User: The target is hydroxyisourate hydrolase from Botryosphaeriales.

Target sequence: MPKPKPDAVNRAVALAEQLANRSAAAKPQQSSSTAMAQKRPPITCHVLDTTAGRPAASIPVSLTLLSPYGPSTPLSATTNGDGRVTAWAAPAGDPTTLEEIFHNIKAHEESGEHAEMVWALRFETKAYWEQRGVQAFFPEVEIKFVVRGRDEHYHVPLLLGPFNYTTYRGS

Starting nanobody sequence: EVQLVESGGGLVQPGGSLTLSCAASGFTFSRFLMAWYRQAPGKKRELVAYIFIDLSTVYMKSVKGRFTISRDNAKNSVYLQMNSLRAEDTAVYYCAALDLKEMEWYWGQGTLVTVSS

Modelled complex:
Amino acid sequence: MPKPKPDAVNRAVALAEQLANRSAAAKPQQSSSTAMAQKRPPITCHVLDTTAGRPAASIPVSLTLLSPYGPSTPLSATTNGDGRVTAWAAPAGDPTTLEEIFHNIKAHEESGEHAEMVWALRFETKAYWEQRGVQAFFPEVEIKFVVRGRDEHYHVPLLLGPFNYTTYRGS
Amino acid sequence: EVQLVESGGGLVQPGGSLTLSCAASGFTFSRFLMAWYRQAPGKKRELVAYIFIDLSTVYMKSVKGRFTISRDNAKNSVYLQMNSLRAEDTAVYYCAALDLKEMEWYWGQGTLVTVSS
Repeated sequence: MPKPKPDAVNRAVALAEQLANRSAAAKPQQSSSTAMAQKRPPITCHVLDTTAGRPAASIPVSLTLLSPYGPSTPLSATTNGDGRVTAWAAPAGDPTTLEEIFHNIKAHEESGEHAEMVWALRFETKAYWEQRGVQAFFPEVEIKFVVRGRDEHYHVPLLLGPFNYTTYRGS
Repeated sequence: EVQLVESGGGLVQPGGSLTLSCAASGFTFSRFLMAWYRQAPGKKRELVAYIFIDLSTVYMKSVKGRFTISRDNAKNSVYLQMNSLRAEDTAVYYCAALDLKEMEWYWGQGTLVTVSS
């Protein structure tokens, strides 16, 4: 059973604890920033089923920070009726949000450190095809991408077929 | 007003050939993935092929080698050359466009292809 290296696990835990502590301390302040409710998260994705020509709903998706401090405990979501993920759930016992992770890393960049992140999206597509009577070639789809501190938003569309897929940086 | 108008459907014998055309208007063609879908009686709509602006293509396994999708970006047109037609290719064929920026589908009204003796 391979395990993460102690240094990587320790850094991921430290980041989560820092962001959890900052989030808890900011709870009264966060009520004053509810204007953020209209903003999309910094990472979103969209799954379209190319065989049917329609959205692919109800696909579980996880989002993991791979670098720095990775791999993190994944954030999770499920594609909605439009095939979109527009919000992420933090792991149980870790209230750190995607927005807080982005904010913390951008703060490091403003202090003179470069903070490029590598993230992975994992789409649990096997069950989607099995429910439709199709034995797909891919057991799941995982997409790695780079997030730089200058950009505010990353959209990752997935054009999904059982024997092919296409992704690109969307808007 | 995105509009997709298919033409070229008809009756053809097994082993025959047919070319479908789709004229597109009302959008910036270069931003769209273009596709053909089909729906046989009693079946779900299924992908036949799609083609990107750079002419890269994806085909269903059942039509690969027999059907060819092409696009003429200057004329805003998409074509489907269907060769070696079989009875199971009988369906209404739809031209489709996917806006790769907004992630929205647009559909034509369809053209009927019947393959029978």

Expert: All structures and binding outcomes here are predictions from modeled complexes, not measurements.

User: Numbering each chain sequentially, does the nanobody bind better with the swaps Leu98Phe and Trp105Asn?

Expert: No, it is predicted to bind far worse. In the binder's CDR3 loop, Leu98 rests on target Leu48 and Leu159, and Trp105 covers target Gly53. The variant has no reliable pose, so crowding at 98 and lost aromatic cover at 105 are only possible explanations.

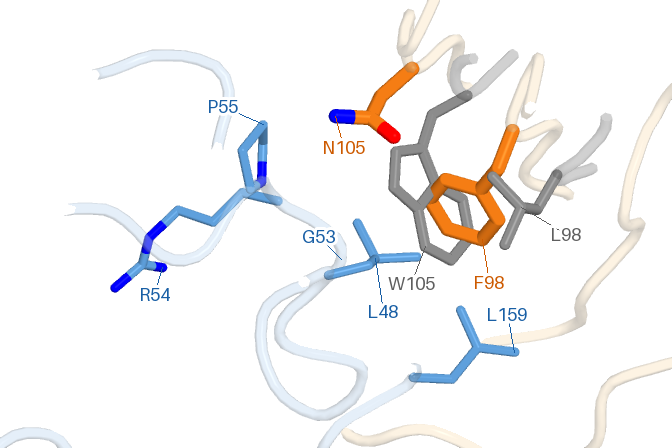
Leu98Phe and Trp105Asn near target Leu48, Gly53 and Leu159, with old side chains gray, new ones orange and target residues blue. Each close-up shows one of several predicted models, with close polar atoms joined by dashes; some don't hold up in repeat predictions, and the text doesn't count them.

User: Is binding enhanced by Leu98Gly, Lys101Gly and Met103Leu?

Expert: No, predicted binding is greatly diminished, with no dependable pose. Originally, Met103 lies against target His46, Leu48 and Pro157, and Lys101 meets target Ser171. The two glycines remove side chains and may loosen CDR3.

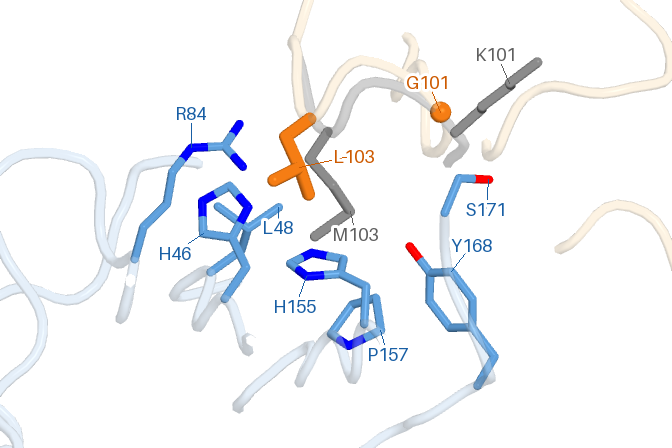
Met103Leu and Lys101Gly, overlaid on the earlier pose, near target His46, Leu48 and Ser171.

User: Claim: the Met103Tyr, Trp105Phe variant and the parent sequence bind about equally. True or false?

Expert: False; the variant is predicted to bind better and becomes the parent sequence. Tyr103 keeps methionine's contacts, adds target His155 and hydrogen-bonds to the backbone of target Ser171. Phe105 retains target Gly53 and adds Leu48 and Arg54. Both rings seem to fit this patch more fully, though their contributions cannot be separated.

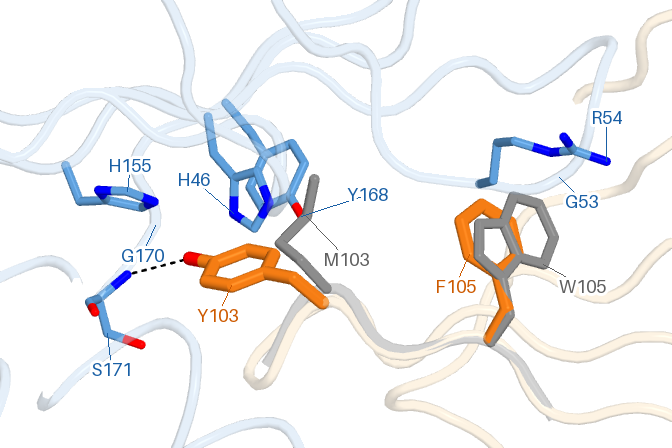
Met103Tyr and Trp105Phe near target Gly53, His155 and Ser171, with the old binder overlaid on the new pose.

User: Does the nanobody bind better with Leu33Asp and Tyr103Phe?

Expert: No, far worse in the prediction, which finds no convincing placement. Phenylalanine lacks the hydroxyl available for bonding to target Ser171. In CDR1, Leu33 only grazes target Leu159, but a charge beside that hydrophobic residue could also be costly.

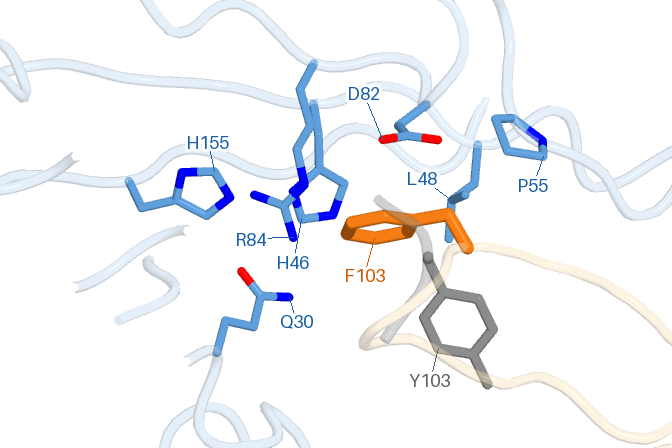
Tyr103Phe near target His46, Leu48 and His155.

User: Is binding enhanced by Leu33Gly and Lys101Arg?

Expert: No, modeled binding is sharply diminished and the pose is uncertain. Leu33 and Lys101 merely brush target Leu159 and Ser171, respectively, so their contacts do not explain the drop. Leu33 might support the binder's own loops.

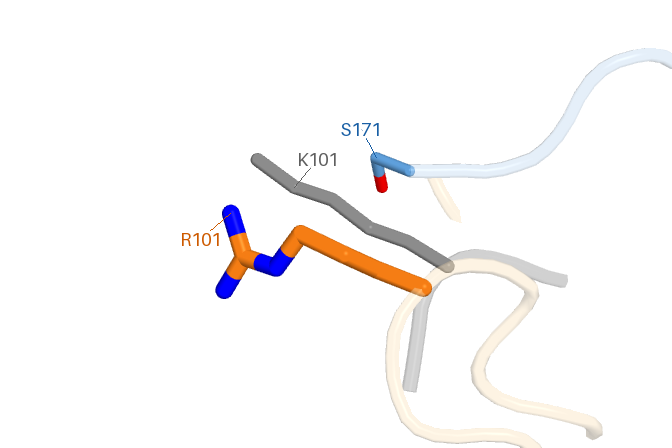
Lys101Arg near target Ser171.

User: True or false: the Leu33Ser, Phe52Glu, Phe105Tyr variant binds about as well as the parent sequence?

Expert: False; it is predicted to bind far worse, without a settled pose. In the parent sequence, Phe52 of CDR2 leans on target Leu159 and Thr166. All three swaps add polarity near target Leu159 or Leu48, but none can be blamed alone.

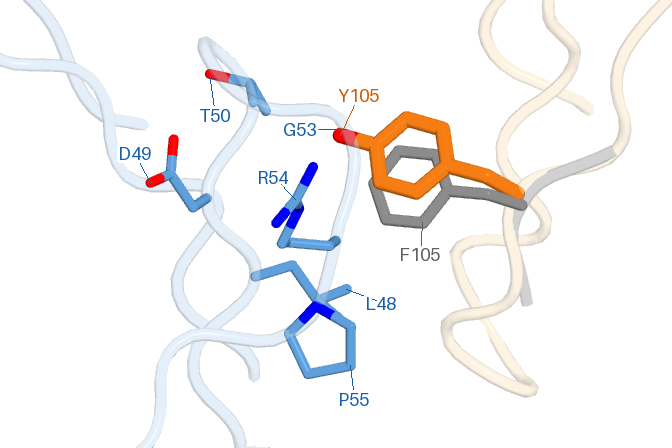
Phe105Tyr, overlaid on the earlier pose, near target Leu48, Gly53 and Arg54.

User: Does the nanobody bind better with Val58Leu, Glu102Thr and Glu104Ile?

Expert: No, computed binding is far worse, with no trustworthy pose. Val58 skims target Asn164, Glu102 skims target Arg84, and Glu104 has no lasting contact. These slight contacts leave the loss unexplained, although removing two negative charges could alter CDR3.

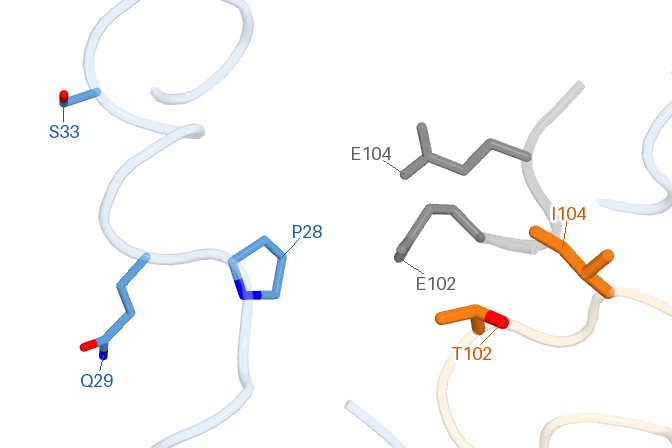
Glu102Thr and Glu104Ile near target Pro28, Gln29 and Ser33.

User: Is binding enhanced by Lys101Asn, Tyr103Trp and Phe105Thr?

Expert: No, it is expected to be greatly diminished, and no clear pose emerges. Tryptophan may be too bulky for tyrosine's place by target His46 and His155, while threonine probably cannot span target Leu48, Gly53 and Arg54 as Phe105 does.

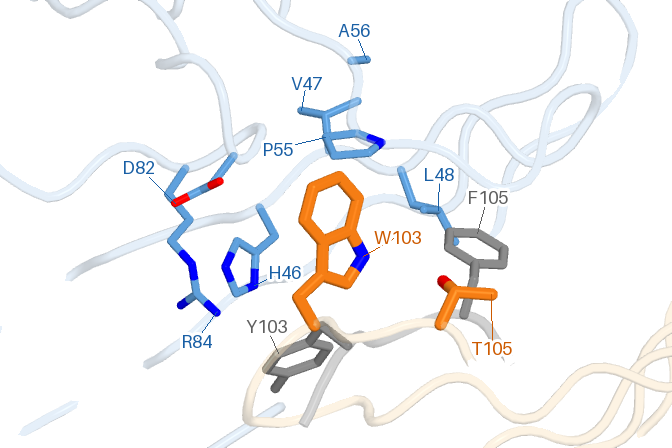
Tyr103Trp and Phe105Thr near target His46, Leu48 and Pro55.

User: Claim: Val58Arg, Tyr103Val and Phe105Trp leave binding about equal. True or false?

Expert: False; predicted binding is far worse, with the placement unresolved. Valine is probably too short to reproduce Tyr103's contacts, arginine brings a long, charged side chain near target Asn164, and position 105 regains its larger starting ring.

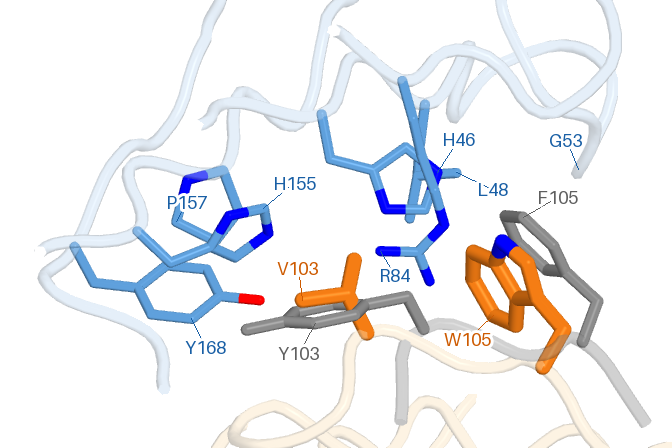
Tyr103Val and Phe105Trp near target His46, Leu48 and Gly53.

User: Does the nanobody bind better with Lys101Tyr, Tyr103His and Phe105Glu?

Expert: No, it is modeled as far worse and cannot be placed reliably. Histidine may fall short of target Ser171, and glutamate puts a charge where Phe105 covers target Leu48. Nearby target Arg54 apparently does not compensate.

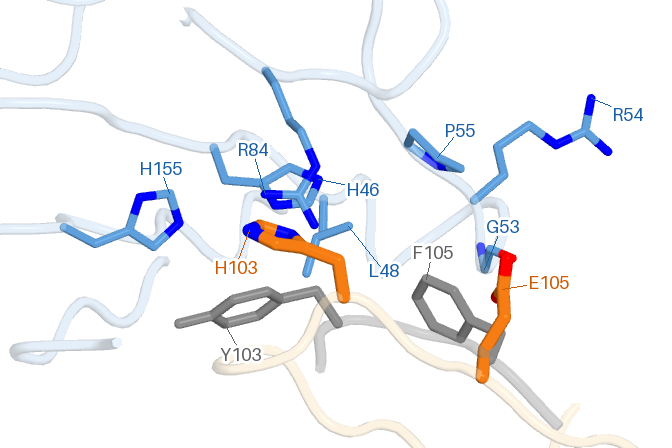
Tyr103His and Phe105Glu, overlaid on the earlier pose, near target His46, Leu48 and Arg54.

User: Is binding enhanced by Phe52Arg and Tyr103Arg?

Expert: No, predicted binding is severely diminished, with no credible pose. The replaced rings touch a largely uncharged surface that includes target Leu48, Pro157 and Leu159, where burying two positive charges is plausibly costly.

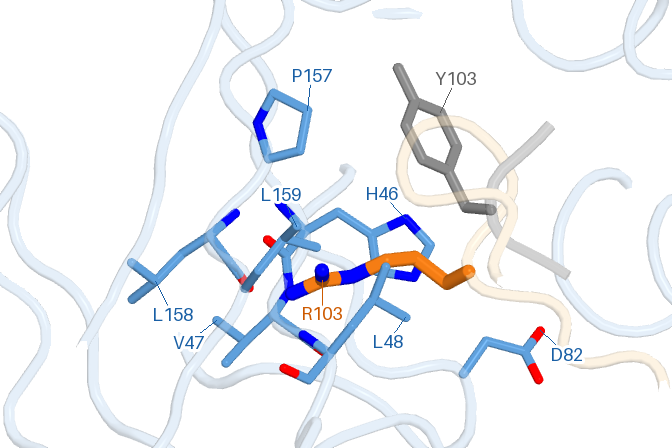
Tyr103Arg, overlaid on the earlier pose, near target Leu48, Pro157 and Leu159.

User: Claim: the Phe52Asp, Tyr103Met variant and the parent sequence bind about equally. True or false?

Expert: True, about equally in the prediction, so the parent sequence stays. Asp52 loses target Leu159 and only grazes Thr166. Met103 gives up target His155 and the Ser171 bond but reaches Leu159. Elsewhere, binder Leu47 gains contact with target Thr50, while binder Arg45 approaches the like-charged target Arg54. Gains and losses may cancel.

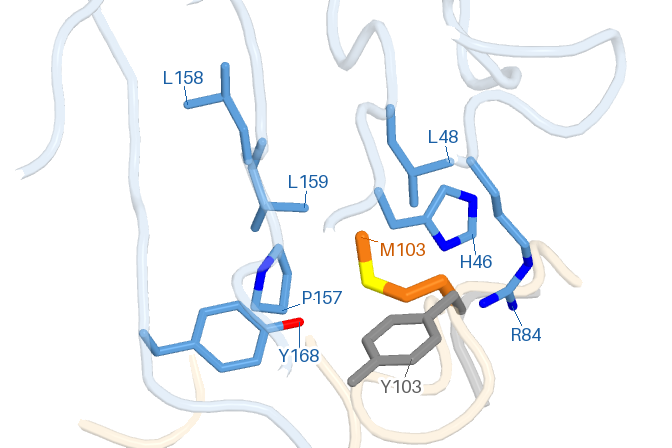
Tyr103Met near target His46, Leu48, Pro157 and Leu159.

User: Does the nanobody bind better with Arg31Ala, Phe52Asn and Glu102Asp?

Expert: Yes, it is predicted to bind better, and all three swaps carry forward. Position 31 has no steady contact either way, Asn52 loses target Leu159 and only brushes Thr166, and Asp102 skims target Arg84 as glutamate does. The pose shifts, but these contacts do not explain the gain.

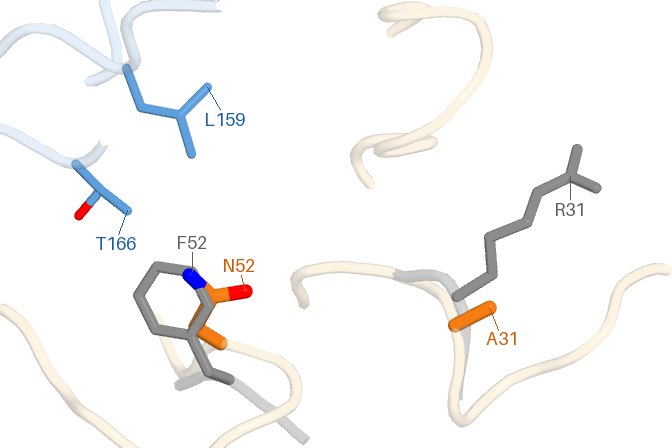
Phe52Asn and Arg31Ala, shown with target Leu159 and Thr166.

User: Is binding enhanced by Val58Leu alone?

Expert: No, predicted binding is essentially unaltered, so valine stays. Val58 now sits against target Asn164, and leucine does likewise despite a shifted pose. This hints that the earlier loss involving Val58Leu owes more to Glu102Thr and Glu104Ile, though the parent sequence differs.

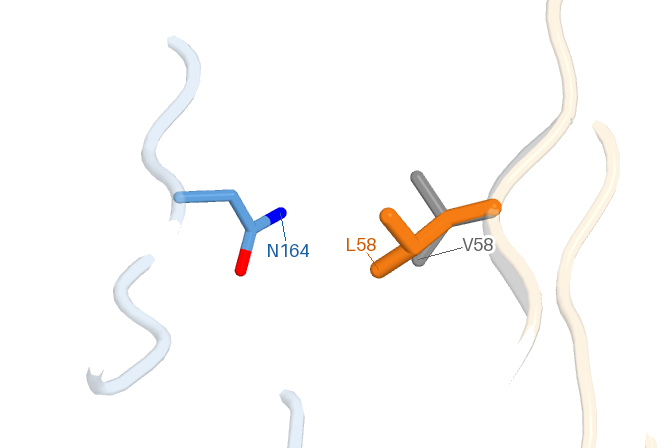
Val58Leu near target Asn164, with the old binder overlaid on the new pose.

User: True or false: Leu100Ser and Tyr103Asn leave binding about equal?

Expert: False; computed binding is far worse, with no firm pose. Leu100 lies against target Tyr168 and hydrogen-bonds to it through the binder's backbone. Serine could keep that bond in principle, but both small polar replacements probably sacrifice considerable packing.

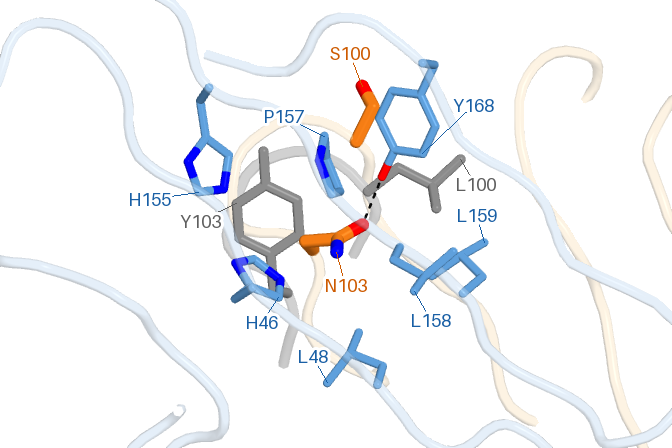
Tyr103Asn and Leu100Ser near target His46, Pro157 and Tyr168.

User: Does the nanobody bind better with Tyr103Met and Phe105Trp?

Expert: No, restoring these starting residues is predicted to make binding worse. Met103 gains target Leu159 but loses His155 and the Ser171 bond, while Trp105 keeps target Leu48 and Gly53 but loses Arg54. The pose also shifts. The lost contacts may explain why the Tyr103 and Phe105 pair again comes out ahead.

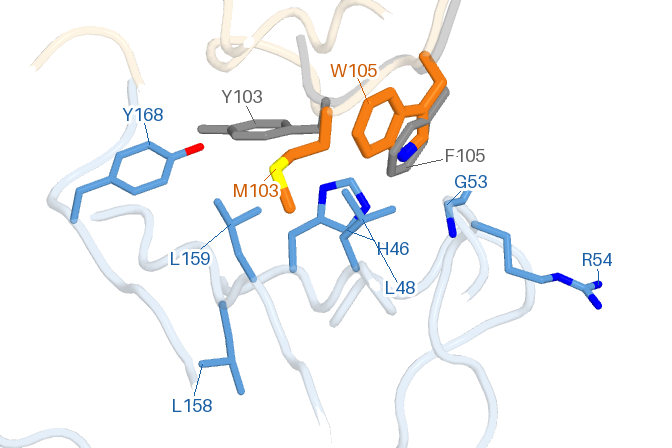
Tyr103Met and Phe105Trp near target Leu48, Gly53, Arg54 and Leu159.

User: Is binding enhanced by Asp99Ser?

Expert: Yes, predicted binding is enhanced, and the swap is kept. Neither residue touches the target steadily, so contacts offer no explanation. Removing a charge between binder Leu98 and Leu100 may help CDR3 adopt its bound shape.

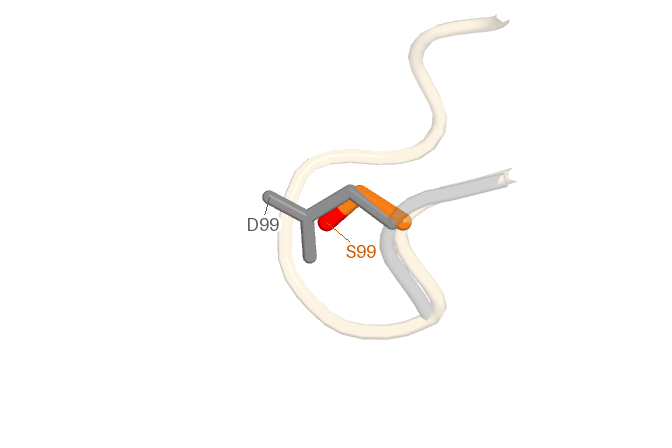
Asp99Ser, with no target residue close enough to be drawn.

User: Which design comes out best overall?

Expert: The one carrying Arg31Ala, Phe52Asn, Asp99Ser, Glu102Asp, Met103Tyr and Trp105Phe. It is predicted to bind far better than the start, with a confidently modeled interface.

Final sequence: EVQLVESGGGLVQPGGSLTLSCAASGFTFSAFLMAWYRQAPGKKRELVAYINIDLSTVYMKSVKGRFTISRDNAKNSVYLQMNSLRAEDTAVYYCAALSLKDYEFYWGQGTLVTVSS

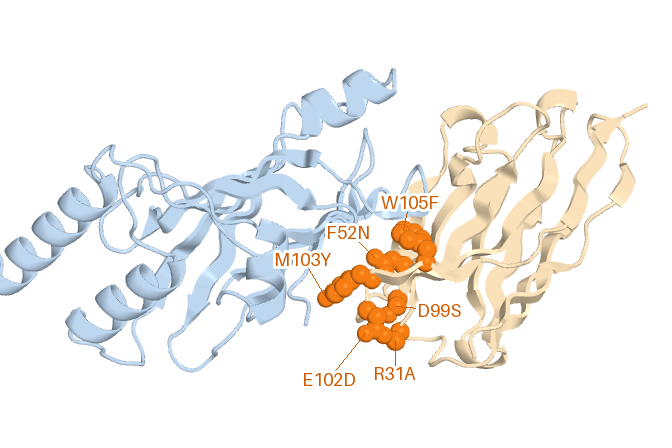
The final complex, with the target pale blue, the binder pale orange and side chains that differ from the start as orange spheres.

User: What does this target want from a binder?

Expert: The predictions favor hydrophobic and aromatic CDR3 side chains around target Leu48. Binder Leu98, Tyr103 and Phe105 all touch it, with Tyr103 also reaching target His46, His155, Pro157 and the Ser171 backbone, and Phe105 covering target Gly53 and Arg54. Binder Leu100 engages target Tyr168.

In the binder's unchanged framework, Tyr37 and Leu47 hydrogen-bond to the backbones of target Thr50 and Thr51, respectively, and Trp107 meets target Gly53. In CDR2, Tyr50 hydrogen-bonds to target Asn164, valine or leucine suits position 58, and position 52 need not be aromatic. Serine is favored over aspartate at binder position 99.

The predictions disfavor variants that replace binder Leu33, Leu98 or Leu100, put small or charged residues at 103 or 105, or remove both acidic residues at 102 and 104. Those warnings come from combined swaps, so each position's share remains uncertain.